The target is an IPT/TIG domain-containing protein from unclassified Acidobacteriota.

Target sequence: MITLQNKPQIQVSTSRVKSGDLVFVMGTGFTPDRTAMSHLRRPDGSEYNPLRLRTNGRGEFSHKIDTTMLDTGAFEVWVEDEASKVLSNRTQFTVE

Starting nanobody, numbered sequentially along the chain: QVQLQESGGGLVQPGGSLRLSCAASGRTISNLYPSWFRQAPGKEREFVAVATTSKDKAFYADSVQGRFTVSRDDAKNTVYLQMNSLKPEDTAVYYCAIIDFPSEGFSNIYWGQGTQVTVSA

The predicted pose of the binder on its target:
């Protein structure tokens, strides 16, 4: 079998959470055993400092976002594969 | 080493119920995050549900919210997925996964072999 390429992709556990609940971000298709940079955009359009995540030997990661300190509103998350510079898809969740 | 064994899959009519089980061995799951994913033919594996370290707190994909319930029995080292009001679009191979967060920014994910669920009239 020929594996054609890694394509960084993420999923969030849900699109809507109550403040204080967790949102899980699951990543696949990243460069294995390397850094992935998680980006989060606030409802006002500004961005938090990126978080450094480590991928496993299968090019996967999981990450918990604690919404306790986040504003209410719509957030956008995406993750950069630092080795390839390829960005994942973007996905959104709303904190209520 | 963590080994995961799913069971409980099968054929069910729309509107029916199934309960999946995932028995873990090699490691205690009490401080871990047992979860369920699924993969339909021709689609990527997608998140379904995750149990947290608090037995009263779990999170679900939008498509299954209110119909599926994940639970854990730490004494039996087992996680369950109760699937109610099943629809044809729930047809997939269901995978147990155990997620471990040993330190900030790091995760380990242990996958089971999968069990087939088929919802068909």
């Amino acid at each position: 079998m020929i594996t054609l390429q890694n394509k960084p992709q993420i999923q969030v556990s849900t699109s809507r959470v109550k403040s204080g609940d967790l949102v899980f971000v699951m990543g696949t298709g990243f460069t294995p055993d390397r850094t992935a940079m998680s980006h989060l955009r606030r409802p006002d359009g500004s961005e938090y400092n990126p978080l450094r995540l480590r991928t496993n030997g299968r090019g996967e990661f999981s990450h918990k976002i604690d919404t306790t300190m986040l504003d209410t509103g719509a957030f956008e998350v995406w993750v950069e594969d630092e080795a390839s510079k390829v960005l994942s898809n973007r996905t959104q969740f709303t904190v209520e | 080493q963590v080994q995961l064994q799913e069971s409980g899959g099968g054929l069910v009519q729309p509107g029916g119920s199934l309960r999946l089980s995932c028995a873990a061995s090699g490691r205690t799951i009490s401080n871990l995050y047992p979860s369920w994913f699924r993969q339909a033919p021709g689609k990527e594996r997608e998140f379904v549900a995750v149990a947290t370290t608090s037995k009263d707190k779990a999170f679900y994909a939008d498509s299954v919210q209110g119909r599926f319930t994940v639970s854990r029995d730490d004494a039996k080292n087992t996680v369950y997925l109760q699937m109610n009001s099943l629809k044809p679009e729930d047809t997939a191979v269901y995978y147990c996964a155990i997620i471990d967060f040993p330190s900030e920014g790091f995760s380990n994910i242990y996958w089971g072999q999968g069990t087939q669920v088929t919802v068909s009239a």

Every structure and binding effect described here is computed rather than measured.

Round 1 tries Y33N+S107E on the starting nanobody, the initial working design. According to the prediction, the pair makes the binder far worse at holding the target. Beforehand, Y33 in the CDR1 loop rests against target F24 and K64, while S107 in CDR3 hydrogen-bonds to the backbone of target S62. Afterward, no reliable bound arrangement emerges. Losing a ring or adding a long, charged side chain could each be responsible.

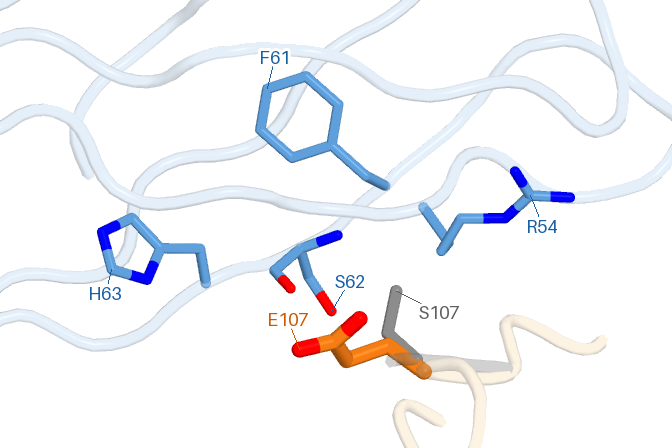
S107E near target R54, F61, S62 and H63, with the old side chain gray, the new one orange and target residues blue. Here and below, any dashes link polar atoms that lie close in one sampled model; only those that persist from model to model count as bonds in the text.

Here's what G105P+I109V does in round 2: it sharply lowers predicted affinity. In CDR3, G105 makes a backbone-to-backbone hydrogen bond with target R54, and I109 leans on target F61. The variant cannot be placed confidently. Proline restricts the backbone and lacks an amide hydrogen, while valine shortens a hydrophobic contact, so both replacements are suspects.

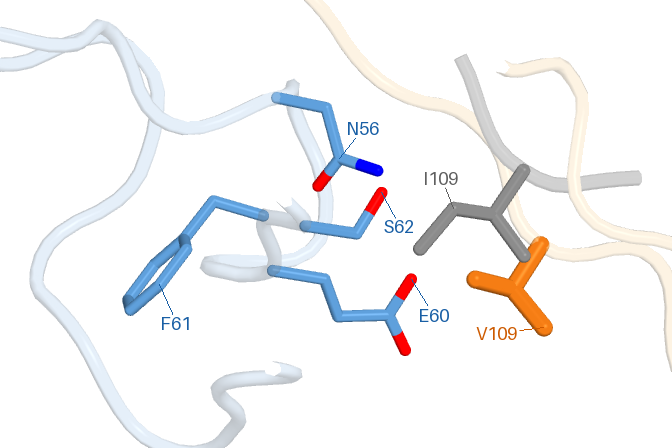
I109V beside target N56, E60, F61 and S62.

In round 3, S107M seems to greatly diminish modelled affinity. The binder's serine nestles against target S62 and bonds to its backbone, whereas the methionine version finds no convincing position on the target. This replacement comes alone, which suggests that the site needs serine's small size, its hydroxyl, or both.

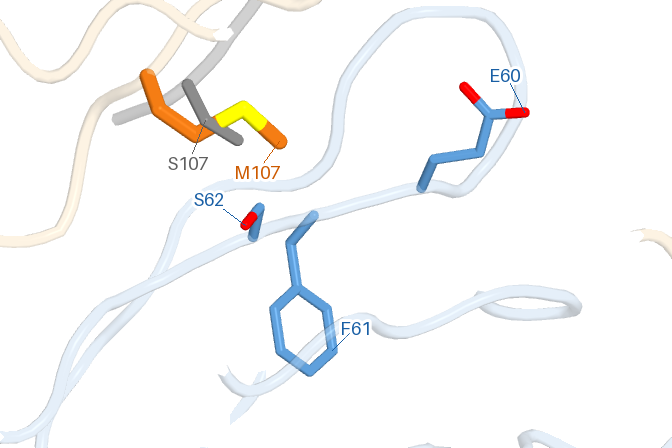
S107M beside target E60, F61 and S62.

Round 4 brings Y33F+F106S: predicted binding deteriorates badly versus the working design. Binder F33 still touches target F24 and K64, as tyrosine does. In CDR3, however, F106 lies against target R54, and serine only grazes R54 and T55. Elsewhere, binder T52 gains contact with target F24, and binder D62 loses its hydrogen bond to target T14. Uncovering the arginine is a plausible cost, though the missing tyrosine hydroxyl may also matter.

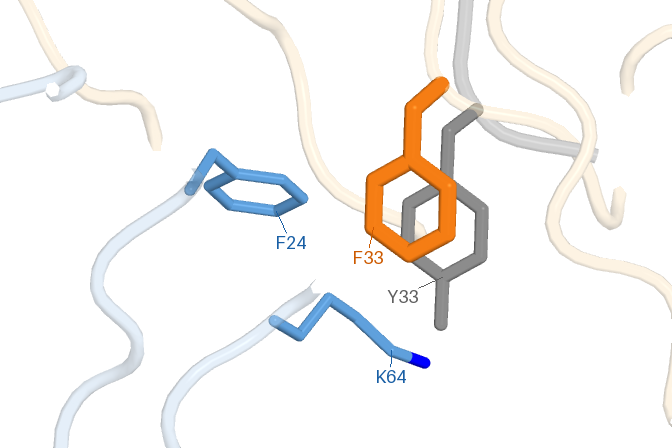
Y33F with target F24 and K64.

The computed outcome of F101R+F106Y, in round 5, is a much less stable complex. F101 in CDR3 normally spreads across target F24, S62, H63 and K64, with binder F106 against target R54. The variant has no dependable binding geometry. Arginine would bring positive charge near the target's lysine, which looks more disruptive than a hydroxyl at 106, but the effects are not separated.

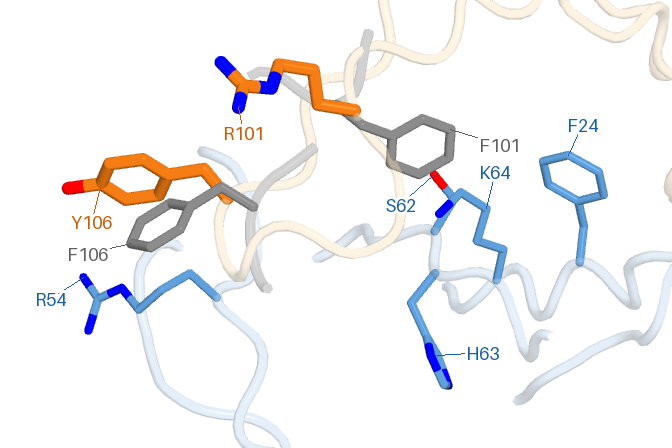
F101R+F106Y with target F24, R54, S62, H63 and K64.

According to the prediction for round 6, S107D leaves the binder far less able to hold the target. Serine's bond to the backbone of target S62 gives way to a complex too uncertain to interpret. Aspartate is fairly short, but it is charged and ordinarily cannot donate a hydrogen bond, so polarity alone appears insufficient here.

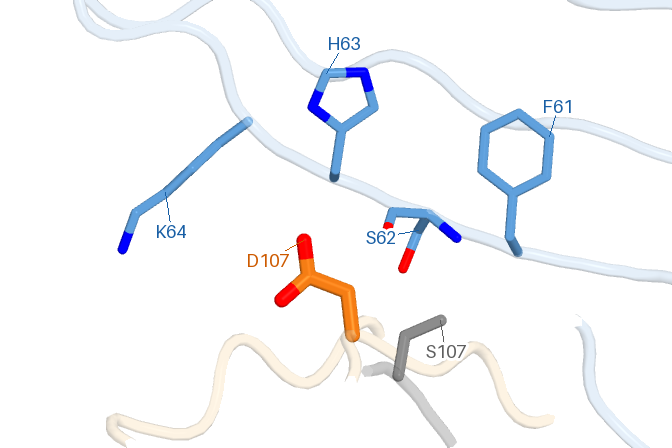
S107D near target F61, S62, H63 and K64.

Here's what G105S does in round 7: it keeps predicted affinity about the same. The backbone bond to target R54 survives, and binder F106 picks up contact with target N56. A bond between backbones needs no particular side chain, which may explain the tolerance. With no clear gain, the starting sequence remains the working design.

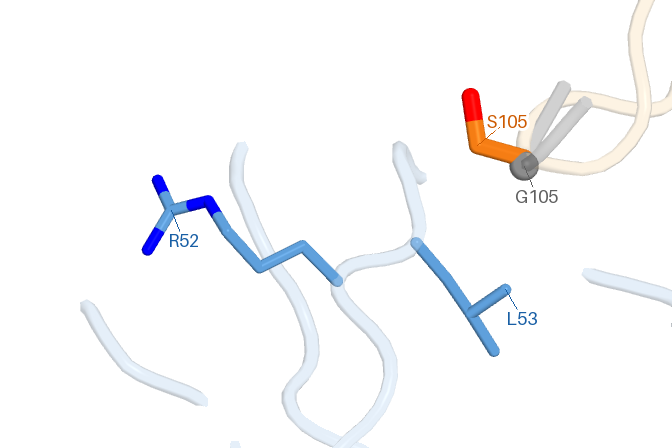
G105S beside target R52 and L53.

S107T, in round 8, seems to cut computed affinity severely. Like serine, threonine sits against target S62 and hydrogen-bonds to its backbone, so the contacts don't explain the loss. Perhaps the extra methyl group strains the fit of CDR3. That would agree with the other replacements at 107, all of them larger than serine.

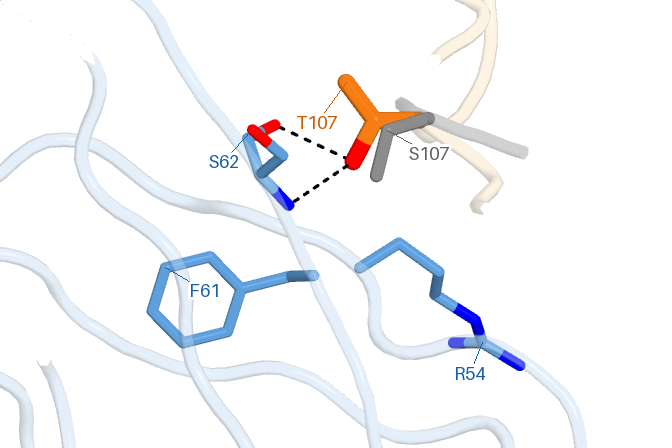
S107T with target R54, F61 and S62.

Round 9 moves to CDR2 with V50G+K57F: modelled binding falls far below that of the working design. Binder V50 touches target F24, and binder K57 forms a salt bridge with target D21. The replacements remove both the hydrophobic side chain and the positive charge, and the binder no longer settles in a credible position. Either loss could account for that.

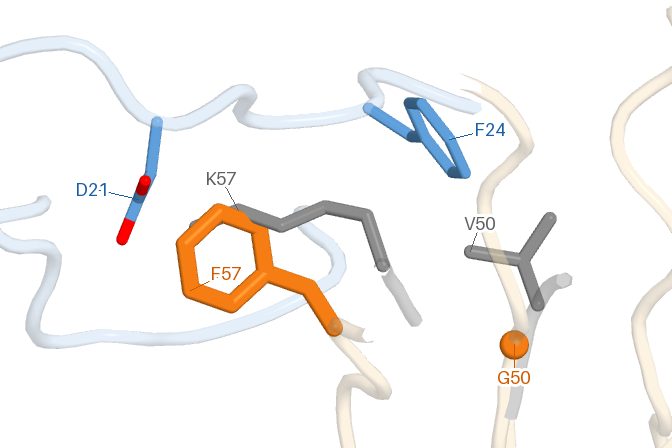
V50G+K57F with target D21 and F24.

In round 10, the expected outcome of F106Y+I109V is a strongly destabilized complex. The original CDR3 residues rest on target R54 and F61 respectively, while the new pair yields no trustworthy pose. I109V has now appeared in two large losses, which raises suspicion about trimming this side chain, although each time it has had company.

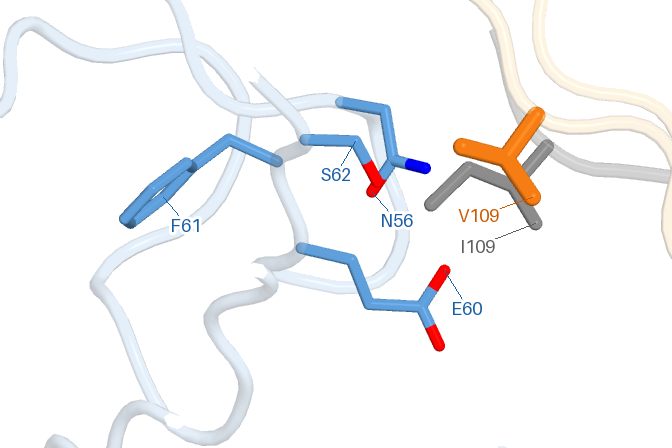
I109V near target N56, E60, F61 and S62.

Round 11 tests F59Y+I109V, which is predicted to make the binder much worse at gripping the target. In CDR2, Y59 keeps phenylalanine's contacts with target D21, L22 and F24 and adds a hydrogen bond to the L22 backbone. Binder V109 loses target F61 and instead bonds through its backbone to target R58. Binder N108 gains a hydrogen bond to target N56, but G105 loses its backbone bond to target R54. The new bonds apparently cannot make up for a disturbed CDR3.

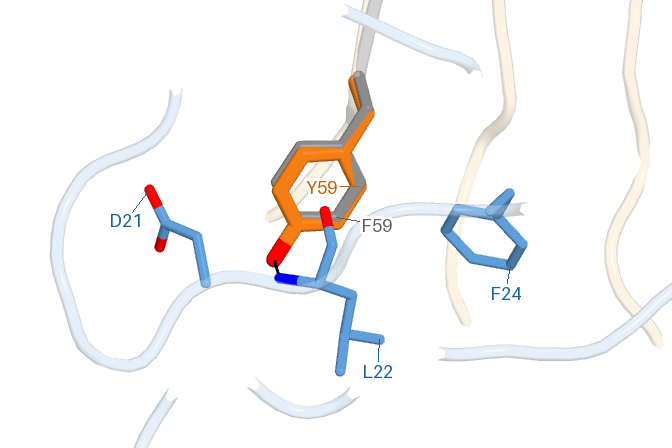
F59Y with target D21, L22 and F24.

Here's what F59T+F106W does in round 12: it leaves computed affinity roughly unchanged. The smaller T59 keeps target F24 but lets go of D21 and L22, while W106 still covers target R54. Framework residue F47 gains packing with target Q11, V12 and F24, and binder G105 loses its bond to target R54. Gains and losses may cancel, and neither replacement is kept.

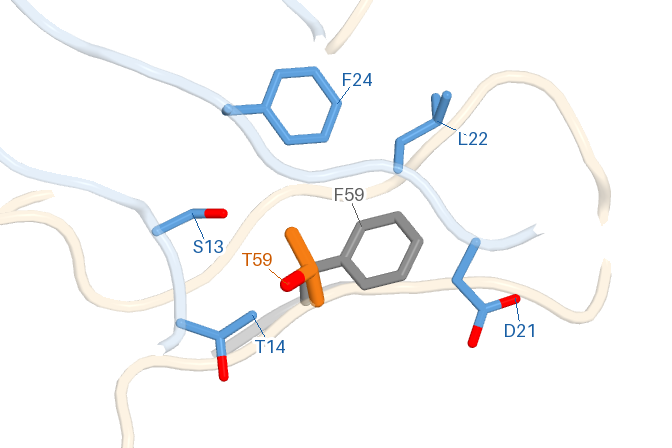
F59T near target S13, T14, D21, L22 and F24.

In round 13, F101W+S107N seems to diminish predicted affinity drastically. Binder F101 and S107 both touch target S62, and F101 also reaches target F24, H63 and K64. With both enlarged, the binder's placement becomes uncertain. Given how sensitive position 107 has been, this says little about tryptophan at 101 on its own.

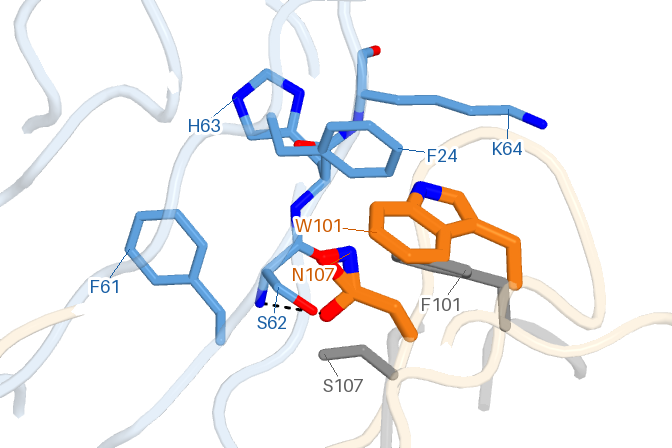
F101W+S107N with target F24, F61, S62, H63 and K64.

Round 14 pairs P102I+F106Y: predicted binding improves over the working design. Y106 keeps a ring against target R54, and binder N108 gains a hydrogen bond to target N56. Position 102, also in CDR3, makes no lasting target contact as either proline or isoleucine. Removing proline might let the loop settle differently, but the credit cannot be divided. Both replacements enter the working design.

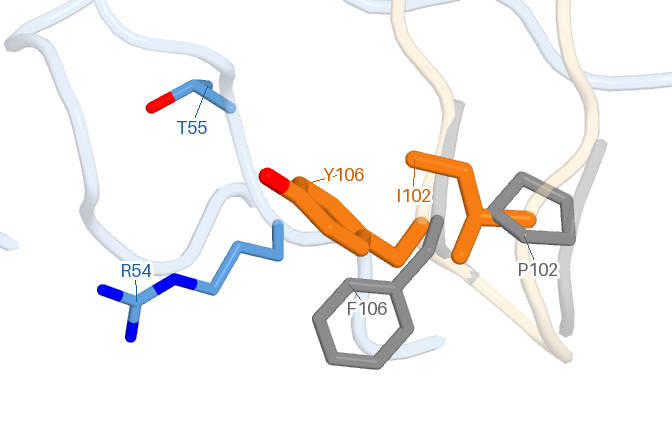
P102I+F106Y with target R54 and T55.

The modelled outcome of I99G+Y106F, in round 15, is a far less stable complex. In the working design, I99 in CDR3 only brushes target S62, and Y106 lies on target R54. The variant has no well-defined bound position. Since phenylalanine at 106 is compatible with the starting interface, glycine is the likelier cause, perhaps because isoleucine helps support the loop.

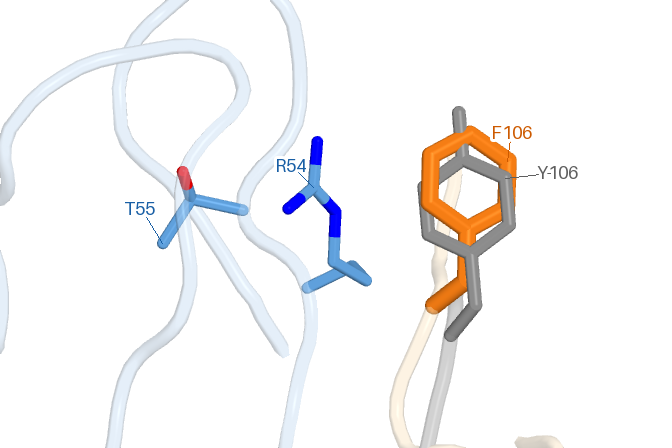
Y106F beside target R54 and T55.

According to the prediction for round 16, Y106D+N108S greatly weakens the binder's hold. Aspartate makes only glancing contact with target R54 despite its opposite charge, and S108 gives up asparagine's hydrogen bond to target N56. Binder S107 also loses packing against target S62. Binder E104 and I109 gain contacts with target L51 and F61 respectively, evidently too little to compensate. A broad ring may suit this arginine better than a short acid does.

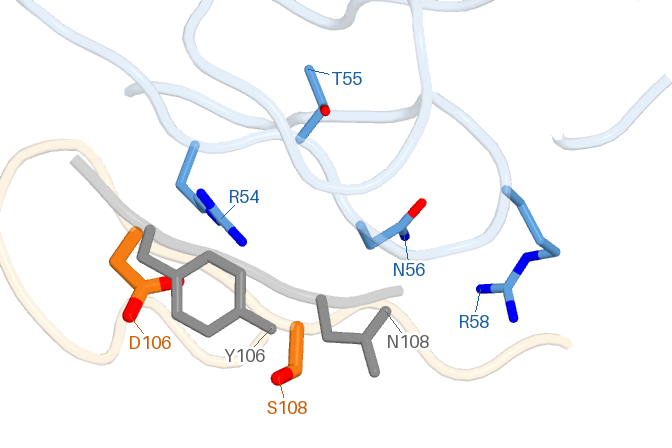
Y106D+N108S with target R54, T55, N56 and R58.

Here's what S54D+G105Y does in round 17: it raises predicted affinity. Y105 preserves glycine's backbone bond to target R54, and neighboring Y106 gains contact with target N56. The binder's own position 54, in CDR2, has no persistent target contact before or after. A better-seated CDR3 is one possible explanation, though the added negative charge could contribute indirectly. Both replacements are carried forward.

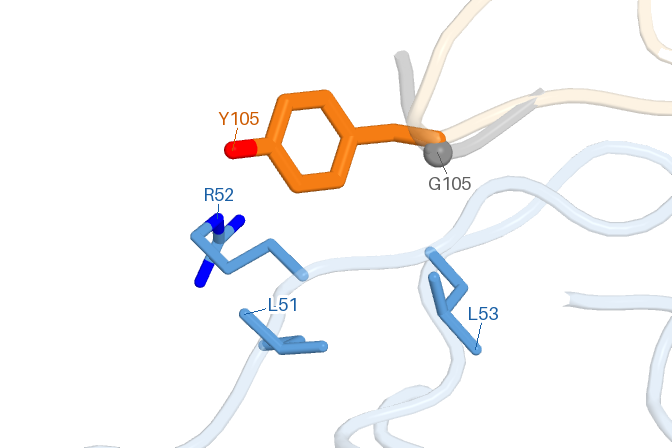
G105Y beside target L51, R52 and L53.

Y33M+Y105N, in round 18, seems to reduce modelled affinity. Binder Y33 at this stage touches target F24 and K64 and hydrogen-bonds to the lysine, whereas methionine retains only F24. Binder N105 keeps the backbone bond to target R54, adds a bond to the backbone of target R52 and touches L53. Because position 105 gains contacts, losing K64 is the more plausible cost. The working design stays as it is.

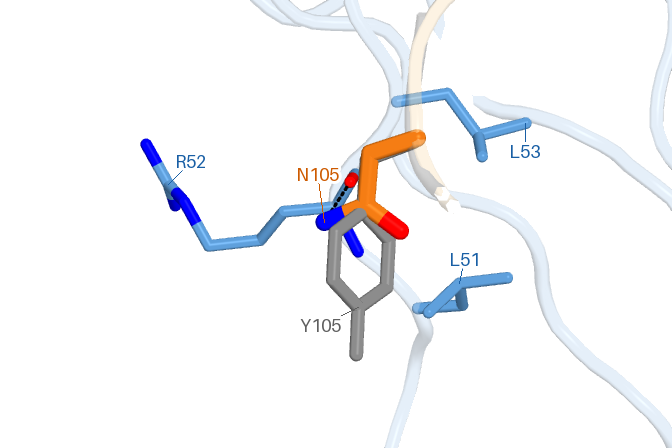
Y105N beside target L51, R52 and L53.

Round 19 tries F101Y: computed binding improves on the working design. The ring still meets target F24, S62 and K64, gives up H63, and gains a hydrogen bond to S62. Elsewhere, binder Y105 picks up target L51, and binder Y33 loses contact with target F24. The gain belongs to this single replacement, probably because tyrosine adds a polar bond while preserving most of the packing, and it is kept.

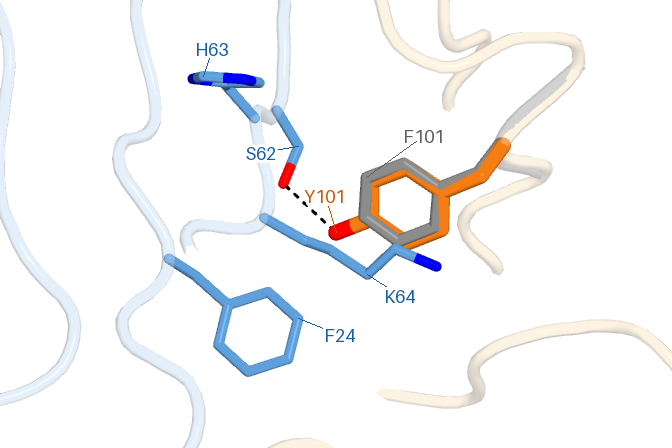
F101Y with target F24, S62, H63 and K64.

The best design overall carries S54D+F101Y+P102I+G105Y+F106Y. It has a confidently modelled interface and is predicted to bind far better than the starting nanobody.

Final sequence: QVQLQESGGGLVQPGGSLRLSCAASGRTISNLYPSWFRQAPGKEREFVAVATTDKDKAFYADSVQGRFTVSRDDAKNTVYLQMNSLKPEDTAVYYCAIIDYISEYYSNIYWGQGTQVTVSA

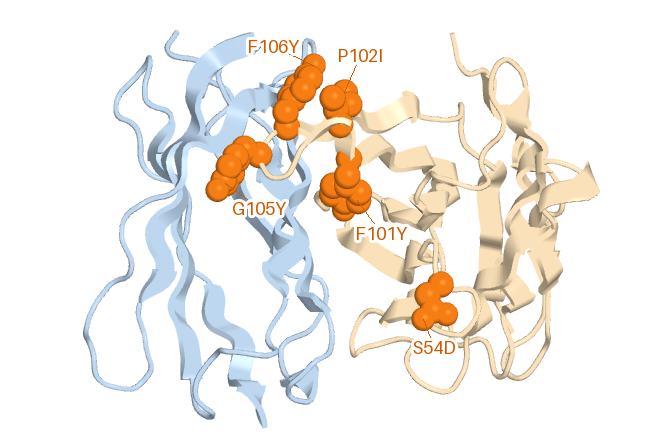
The whole final complex, with the target pale blue, the binder pale orange and side chains that differ from the start as orange spheres.

For this target, the predictions favor an aromatic CDR3 held in place by hydrogen bonds. Tyrosine at binder position 101 covers target F24, S62 and K64, and is the only improvement shown in isolation. A ring at 106 suits target R54, and asparagine at 108 bonds to target N56. Position 105 bonds through its backbone to target R54 and has room for a tyrosine against target L51 and L53. The clearest preference is serine at 107, facing the backbone of target S62, where even threonine carries a large predicted cost.

Outside CDR3, the favored design places Y33 on target K64, hydrophobic V50 and F59 on target F24, and positively charged K57 opposite target D21. The framework contributes too: F37 and F47 meet target M26, the backbones of R45 and F47 bond to target Q11, D62 bonds to target T14 and S15, and W111 bonds to target E60. These framework positions are never varied, so their preferences remain untested.

Above all, the predictions argue against enlarging binder S107. With less certainty, because the evidence comes from paired replacements, they also discourage glycine at 99, arginine at 101, proline at 105, small polar residues at 106, valine at 109, replacing Y33, and removing V50 and K57 together.